The target was a bacterial transcription regulator PadR N-terminal domain-containing protein.

Target sequence: MNDSAISRDLIRGHIDTIILRVLLEGDNYGYEIMKSISSISQGRYELKEPSLYTSLKRLEAQGLIESYWGEDRSLGGRRKYYHVTPAGVEVYKANLAAWKLSREIIDVLIEKQEGFPS

Starting minibinder sequence: SPETDALEARLKAAYKDPTMDEATKDAEYRKIYLELSALLKKYEAQGDEATAVQTFNVGEFLATEAAPPFLQ

Co-folded model of the target and the binder:
């Protein structure tokens, strides 16, 4: 398809931060994390399974999240839950601050100005 | 579901097989992944959330426990 509403290049570097943001709302499992991202973006971004798994494994290897098996078998069997660690909270905060700064700088560098710029 | 159950059994057979080399396992895992992906879309389209979650969980085992290179 031509466009899923957002550039893959523009979002690739932020997938880890997005997942951390979702898990800050509470522990969750992969299927629901994927659905939450779709819901939060109003369908404008659909994180696919390969990218989801790659990010979750990276975050766990870095000690930013932990996984555990839930006891609930009422829907689709046992679920692997993810919990954000204190280190993960700090990385999320740092990444959010870095994004806010980058957004301002990138806007200035990319956006063509007309007339006398302010 | 019977289709998801069959793929899970096939996945675990490959995962446990000490005689299967890494290239053969990787090829088998790729086939299973494609079939799981197709089933997940089917079950979501049907509104069968319980089976969709079951199917997703098999994919998660493939990605996180079997951990083939193409899913890393």
């Amino acid at each position: 398809m031509n466009d899923s509403a957002i550039s893959r290049d523009l979002i690739r570097g932020h997938i880890d931060t997005i997942i951390l943001r979702v898990l800050l709302e509470g522990d969750n499992y992969g299927y629901e994390i994927m659905k939450s991202i779709s819901s939060i973006s109003q369908g404008r971004y659909e994180l696919k399974e390969p990218s989801l798994y790659t990010s979750l494994k990276r975050l766990e290897a870095q000690g930013l999240i932990e996984s555990y098996w839930g006891e609930d078998r009422s829907l689709g069997g046992r679920r692997k839950y993810y919990h954000v660690t204190p280190a993960g909270v700090e990385v999320y905060k740092a990444n959010l601050a870095a994004w806010k700064l980058s957004r301002e700088i990138i806007d200035v560098l990319i956006e063509k100005q007309e007339g006398f710029p302010s | 579901s019977p289709e998801t159950d069959a793929l899970e059994a096939r996945l675990k057979a490959a995962y446990k097989d000490p005689t299967m080399d890494e290239a053969t396992k990787d090829a088998e895992y790729r086939k299973i992944y494609l079939e799981l992906s197709a089933l997940l879309k089917k079950y979501e389209a049907q509104g069968d959330e319980a089976t969709a979650v079951q199917t997703f969980n098999v994919g998660e085992f493939l990605a996180t426990e079997a951990a083939p290179p193409f899913l890393q």

All structures and binding outcomes described here were predicted by computation, and none was measured.

In the first trial, A63L was a predicted loss for binding. Ala63, in the binder's third helix, had rested against target Tyr53, and the leucine variant could not be placed reliably on the target. The space beside that ring may have suited a methyl group better than a branched side chain.

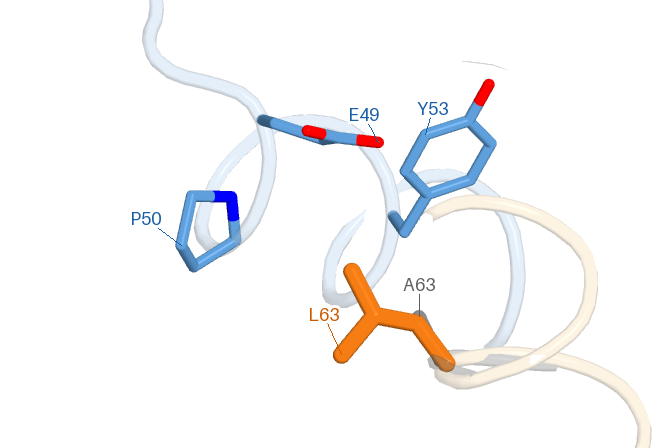
The A63L replacement, with the old side chain in gray, the new one in orange, and target Glu49, Pro50 and Tyr53 in blue. In every panel, a dashed line is a polar contact in that particular model; the discussion ignores those that don't recur across predictions.

The Y33F/E44F variant was assessed next, and its predicted binding was stronger than that of the running best. In the binder's second helix, Tyr33 had only grazed target Pro50, whereas Phe33 packed against both Pro50 and Tyr53. Binder Phe44 exchanged the glutamate's hydrogen bond to target Tyr31 and salt bridge with Lys35 for packing against Tyr31 and Met34, while binder Glu49 took over the salt bridge. Added nonpolar contact plausibly helped, although neither replacement could be credited alone. Both were carried forward.

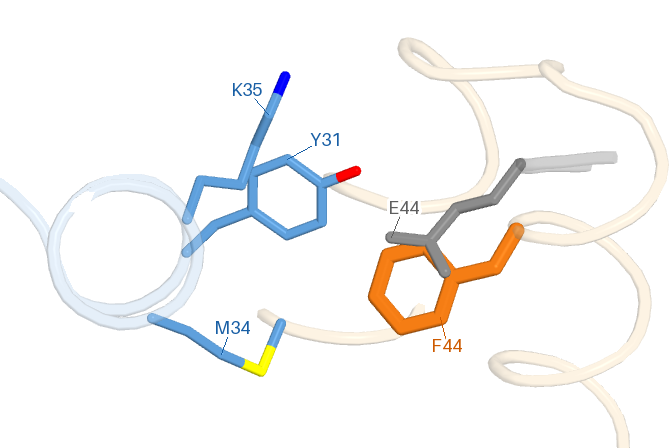
The E44F replacement beside target Tyr31, Met34 and Lys35.

The predicted consequence of F33E was weakened binding. The glutamate barely reached target Pro50 and lost the phenylalanine's contact with target Tyr53. A charged side chain was presumably a poor partner for these two rings, and the binder kept Phe33.

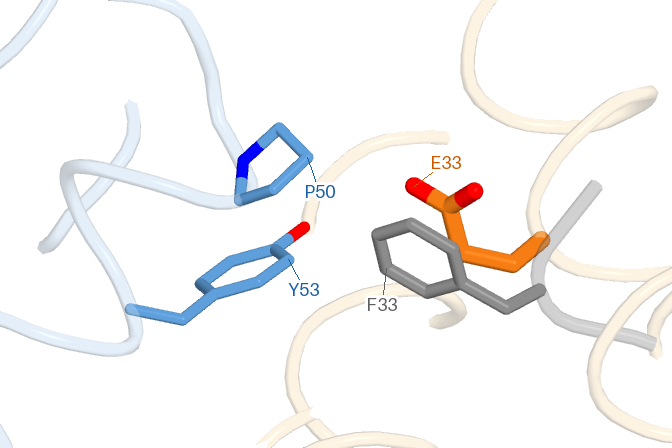
The F33E replacement beside target Pro50 and Tyr53.

Introducing F56D was predicted to lower binding greatly. Binder Phe56 had sat among target Gly30, Tyr31, Met34, Glu49, Leu52 and Tyr53, with a backbone hydrogen bond to Tyr53. The aspartate variant had no dependable bound arrangement, probably because a short carboxylate could neither fill this largely nonpolar site nor sit comfortably near target Glu49.

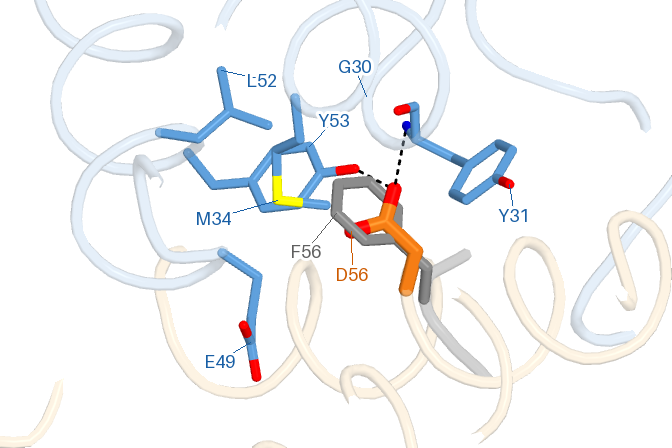
The F56D replacement among target Gly30, Tyr31, Met34, Glu49, Leu52 and Tyr53.

G59W/Q72Y was a large loss for predicted binding. Binder Gly59 had lightly touched target Tyr53, and the binder's terminal Gln72 had brushed target Thr54 and Lys57. No convincing complex emerged for the variant. A tryptophan in place of glycine could have crowded the interface, but the two replacements were not separated.

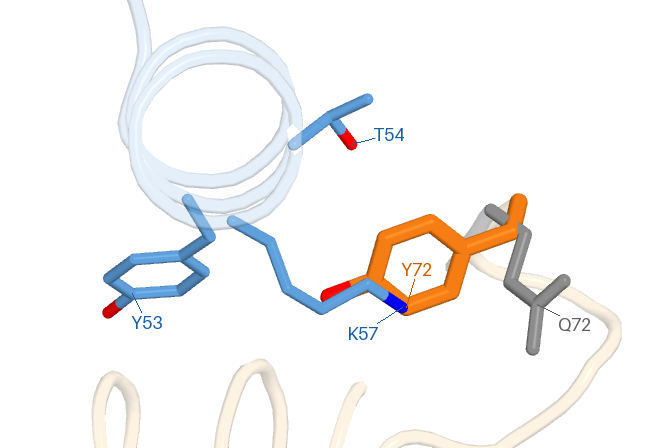
The Q72Y replacement, laid onto the earlier design's pose, near target Tyr53, Thr54 and Lys57.

For F33L/A63F, modelled binding was far weaker than that of the running best. Binder Phe33 and Ala63 had both contacted target Tyr53, and the variant's position on the target was uncertain. The result was consistent with limited room at binder position 63, as A63L had suggested, although removing the ring at position 33 may also have contributed.

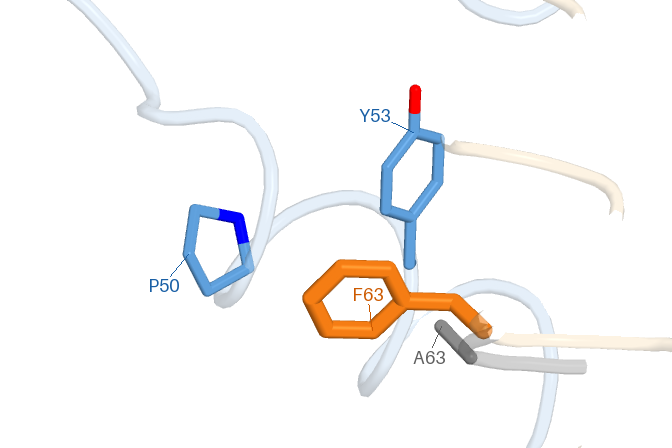
The A63F replacement near target Pro50 and Tyr53.

E49Y/Q54K resulted in greatly weakened predicted binding. Binder Glu49 had lain against target Tyr31 and paired with Lys35, despite the like charge of target Glu32 nearby, while binder Gln54 had met target Gly76. The variant gave no trustworthy structure. Losing the salt bridge and adding positive charge near an arginine-bearing target loop were both possible causes.

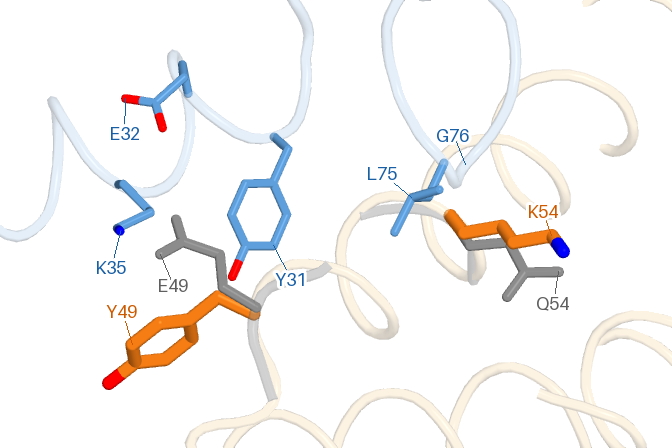
The E49Y/Q54K replacements, laid onto the earlier design's pose, with target Tyr31, Glu32, Lys35, Leu75 and Gly76.

Introducing E65R lowered computed binding. Binder Glu65 had formed a salt bridge with target Lys80, whereas the arginine found no stable partner. Reversing the charge beside a lysine probably turned an attraction into a repulsion, and the glutamate was retained.

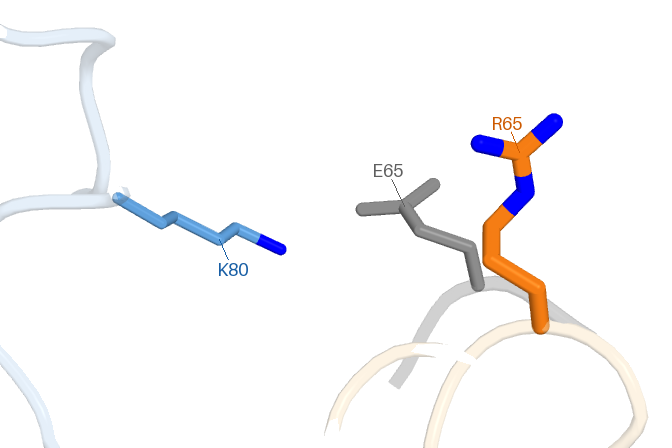
The E65R replacement beside target Lys80.

E60S was a large predicted loss for binding. Binder Glu60 had stretched along target Tyr53, Lys80 and Tyr82, forming a hydrogen bond with Tyr82. The serine variant could not be positioned with confidence, and its short side chain seemed unlikely to reproduce either the packing or the polar reach of glutamate.

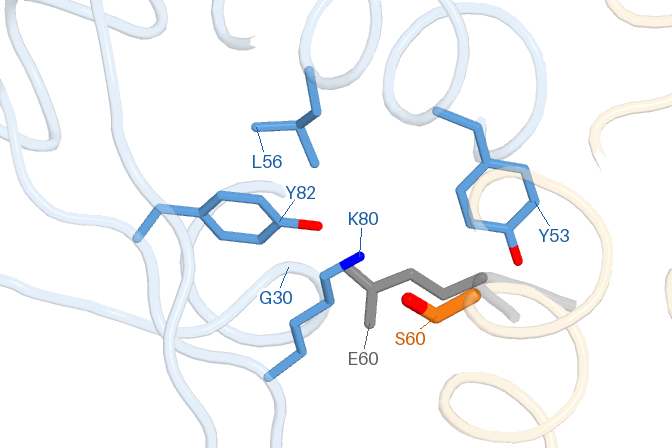
The E60S replacement, laid onto the earlier design's pose, with target Tyr53, Lys80 and Tyr82 among the residues drawn.

When F44Y was assessed, its predicted binding was stronger than that of the running best. Binder Phe44 had contacted target Tyr31 and Met34, and the tyrosine lay against Tyr31 and Lys35. Its hydroxyl may have suited the polar surroundings of the lysine while the ring preserved aromatic packing, though no new hydrogen bond appeared. Tyr44 was carried forward in the binder alongside Phe33.

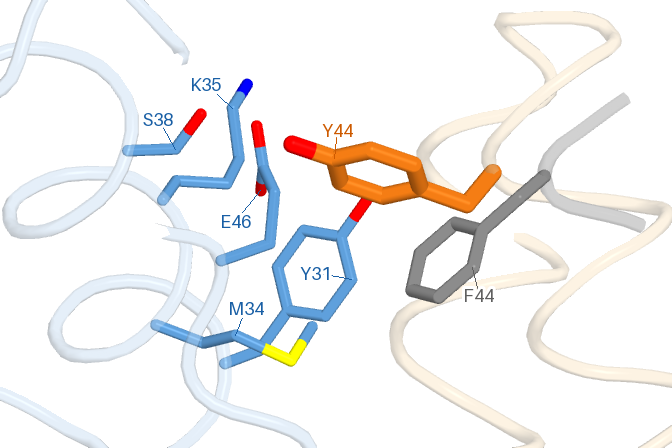
The F44Y replacement with target Tyr31, Met34, Lys35, Ser38 and Glu46.

The computed consequence of F33W/E65M was much weaker binding. Binder Trp33 still met target Pro50 and Tyr53, but binder Met65 only skimmed target Lys80, with no salt bridge. A hydrogen bond from binder Ser37 to target Glu49 also disappeared. The missing charge, the bulkier ring or both could have been responsible.

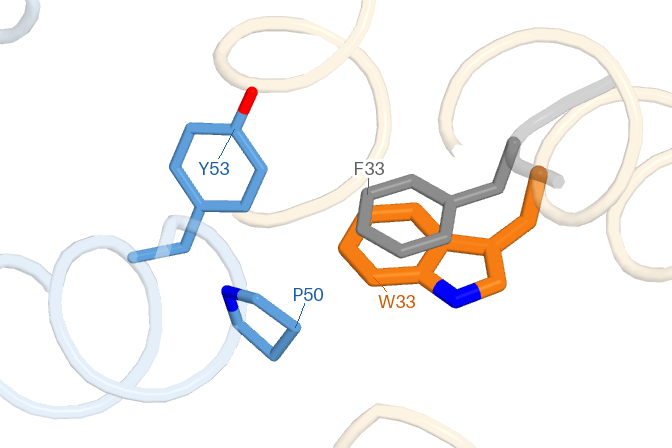
The F33W replacement beside target Pro50 and Tyr53.

Introducing Q54E/F56D sharply lowered predicted binding. Binder Gln54 had rested on target Gly76, and binder Phe56 had filled the site between target Tyr31 and Tyr53. No reliable complex was obtained. Because F56D had caused a large loss alone, the trial revealed little about Q54E.

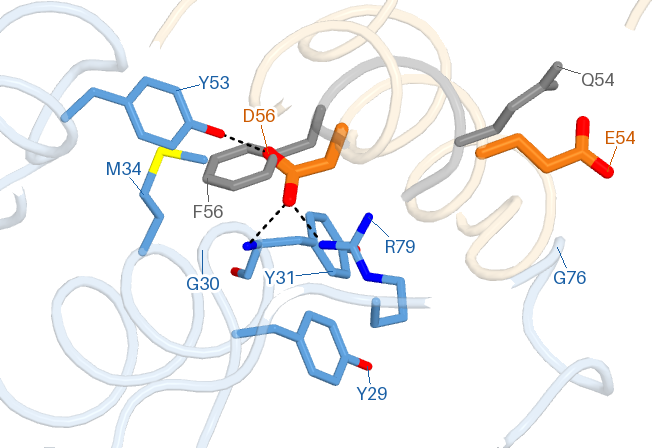
The Q54E/F56D replacements with target residues including Tyr31, Met34, Tyr53, Gly76 and Arg79.

A52F was a large loss for modelled binding. Binder Ala52 had sat directly against target Tyr31, and the phenylalanine variant had no well-defined placement. With binder Tyr44, Glu49 and Phe56 already gathered around that tyrosine, there was probably no room for another ring.

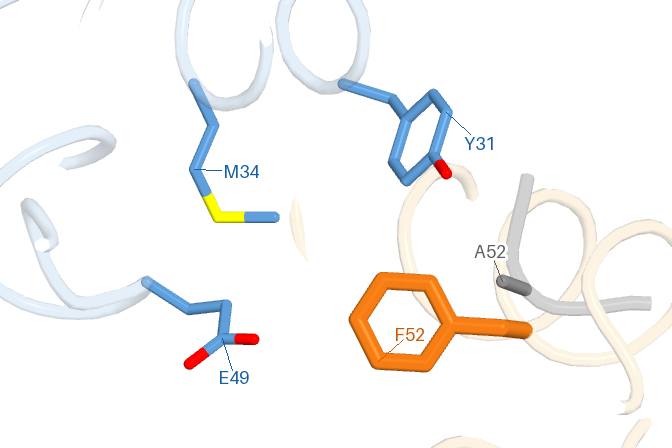
The A52F replacement near target Tyr31, Met34 and Glu49.

The F56W variant was predicted to bind more weakly than the running best. Tryptophan reached the same target residues as phenylalanine but lacked the backbone hydrogen bond to target Tyr53. Binder Glu60 also stopped packing against target Tyr82, and binder Glu65 lost its salt bridge with target Lys80. The larger ring apparently fitted at the expense of neighbouring interactions.

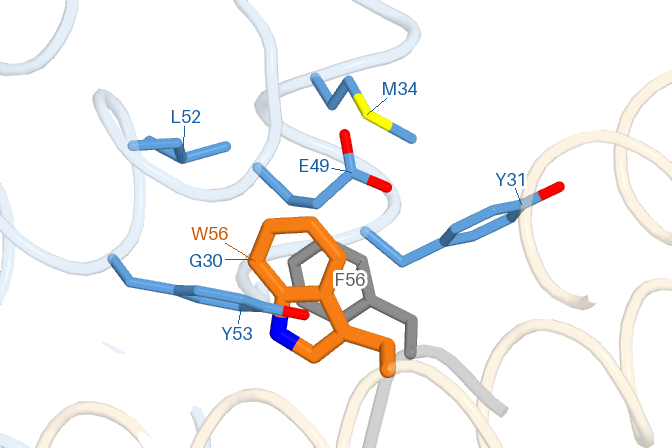
The F56W replacement among target Gly30, Tyr31, Met34, Glu49, Leu52 and Tyr53.

The predicted consequence of V53E was greatly strengthened binding. Binder Val53 had contacted target Tyr29 and Tyr31; the glutamate kept the Tyr31 contact and reached target Arg79 to form a salt bridge. Elsewhere, binder Glu49 gained a hydrogen bond to target Tyr31 and no longer lay close to target Glu32. Binder Glu60 added a backbone hydrogen bond to target Tyr53, and binder Phe61 met target Trp69. The new charge pair may thus have helped seat the whole third helix. V53E was carried forward.

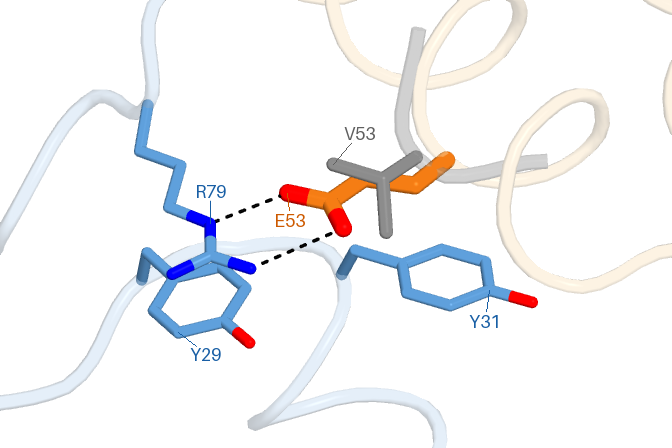
The V53E replacement with target Tyr29, Tyr31 and Arg79.

Introducing F56M was predicted to lower binding. Methionine preserved most of the phenylalanine's contacts, including the backbone hydrogen bond, but no longer reached target Leu52, and binder Glu60 lost its packing against target Lys80. Together with the aspartate and tryptophan results, this suggested that the site selected for shape as well as nonpolar character.

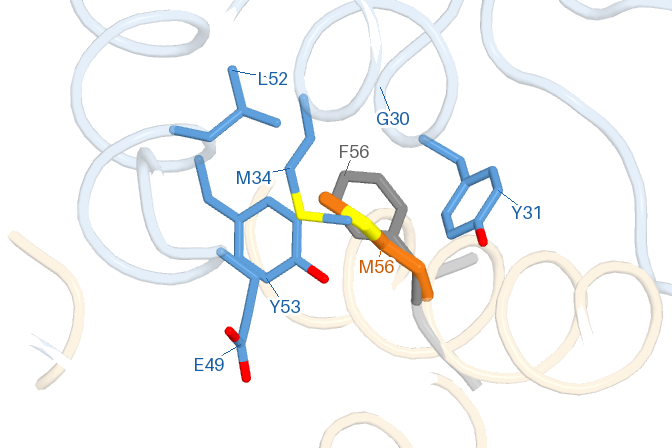
The F56M replacement among target Gly30, Tyr31, Met34, Glu49, Leu52 and Tyr53.

G59V was a large computed loss for binding. Valine packed against target Tyr53, which glycine had scarcely touched, but binder Phe33 lost its contacts with target Pro50 and Tyr53, and binder Ser37 lost its hydrogen bond to target Glu49. New hydrogen bonds from binder Tyr44 to target Glu49 and from binder Gln72 to target Lys57 did not compensate. The added bulk probably wedged part of the second helix away from the target.

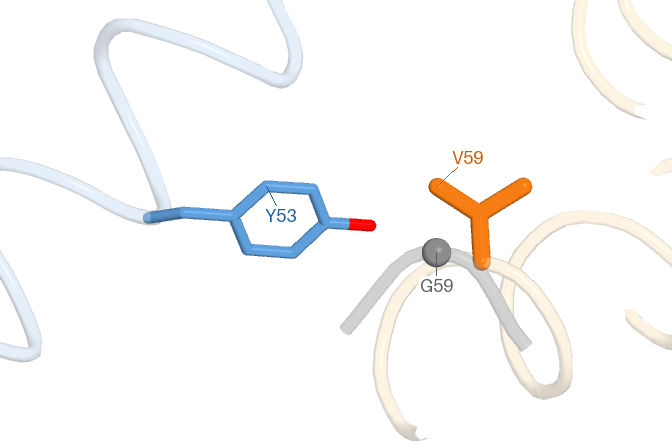
The G59V replacement beside target Tyr53.

F56D was assessed again, now in the binder carrying Glu53, and its predicted binding was far weaker than that of the running best. With the ring removed from between target Tyr31 and Tyr53, no credible bound structure was found. The added salt bridge to target Arg79 apparently could not substitute for this central packing.

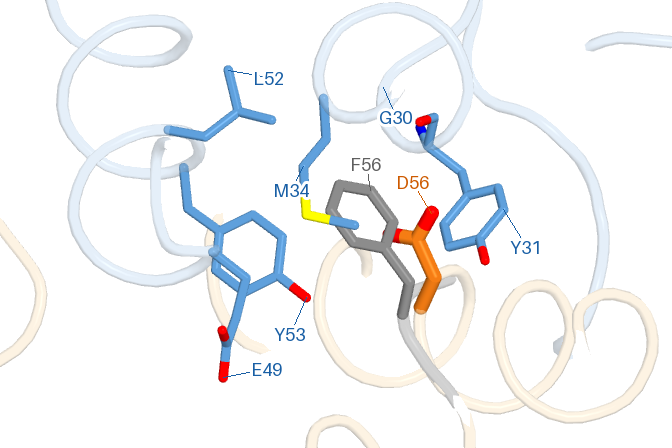
The F56D replacement, laid onto the earlier design's pose, among target Gly30, Tyr31, Met34, Glu49, Leu52 and Tyr53.

F33A resulted in weakened predicted binding. Alanine made no lasting contact where phenylalanine had covered target Pro50 and Tyr53, and binder Ser37 lost its hydrogen bond to target Glu49. Binder Tyr44 shifted from target Lys35 to target Glu49, and binder Glu53 gained a salt bridge with target Arg73, without offsetting the loss. Since alanine introduced no charge, the ring's packing itself appeared to matter.

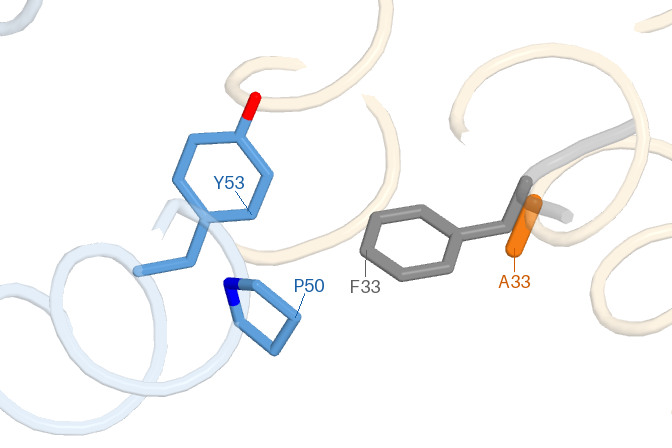
The F33A replacement beside target Pro50 and Tyr53.

The best design overall carried Y33F/E44Y/V53E, with position 44 having passed through phenylalanine. It was predicted to bind far better than the starting design, and its interface was modelled with confidence.

Final minibinder sequence: SPETDALEARLKAAYKDPTMDEATKDAEYRKIFLELSALLKKYYAQGDEATAEQTFNVGEFLATEAAPPFLQ

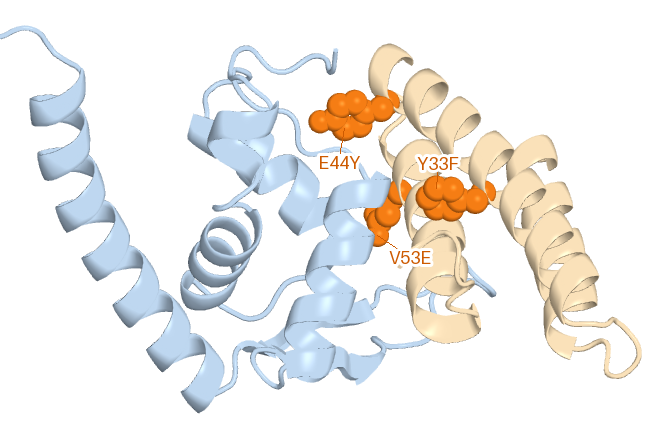
The whole final complex, with the target in pale blue, the binder in pale orange and the side chains that differ from the start as orange spheres.

Taken together, the predictions favored a binder with closely fitted aromatic side chains around target Tyr31 and Tyr53. Binder Phe56 was central and outperformed aspartate, methionine and tryptophan. Phenylalanine was also preferred at binder position 33, against target Pro50 and Tyr53, while tyrosine did better than phenylalanine at position 44, beside target Tyr31, Met34 and Lys35.

Around this core, the predictions favored glutamates facing the target's basic residues. Binder Glu53 paired with target Arg79, binder Glu65 with target Lys80, and binder Glu49 with target Lys35, although the last was never changed alone. Binder Glu60 supplied both packing and a hydrogen bond to target Tyr82. Hydrogen bonds from binder Ser37 to target Glu49 and from binder Thr64 to target Lys80 were also present, but neither residue was varied.

The predictions also favored keeping binder Ala52, Gly59 and Ala63 small, where the third helix passed close to the target's tyrosines. The changes to avoid were added bulk at those positions, a charge or a smaller side chain in place of either core phenylalanine, and shortening binder Glu60 or reversing the charge of Glu65.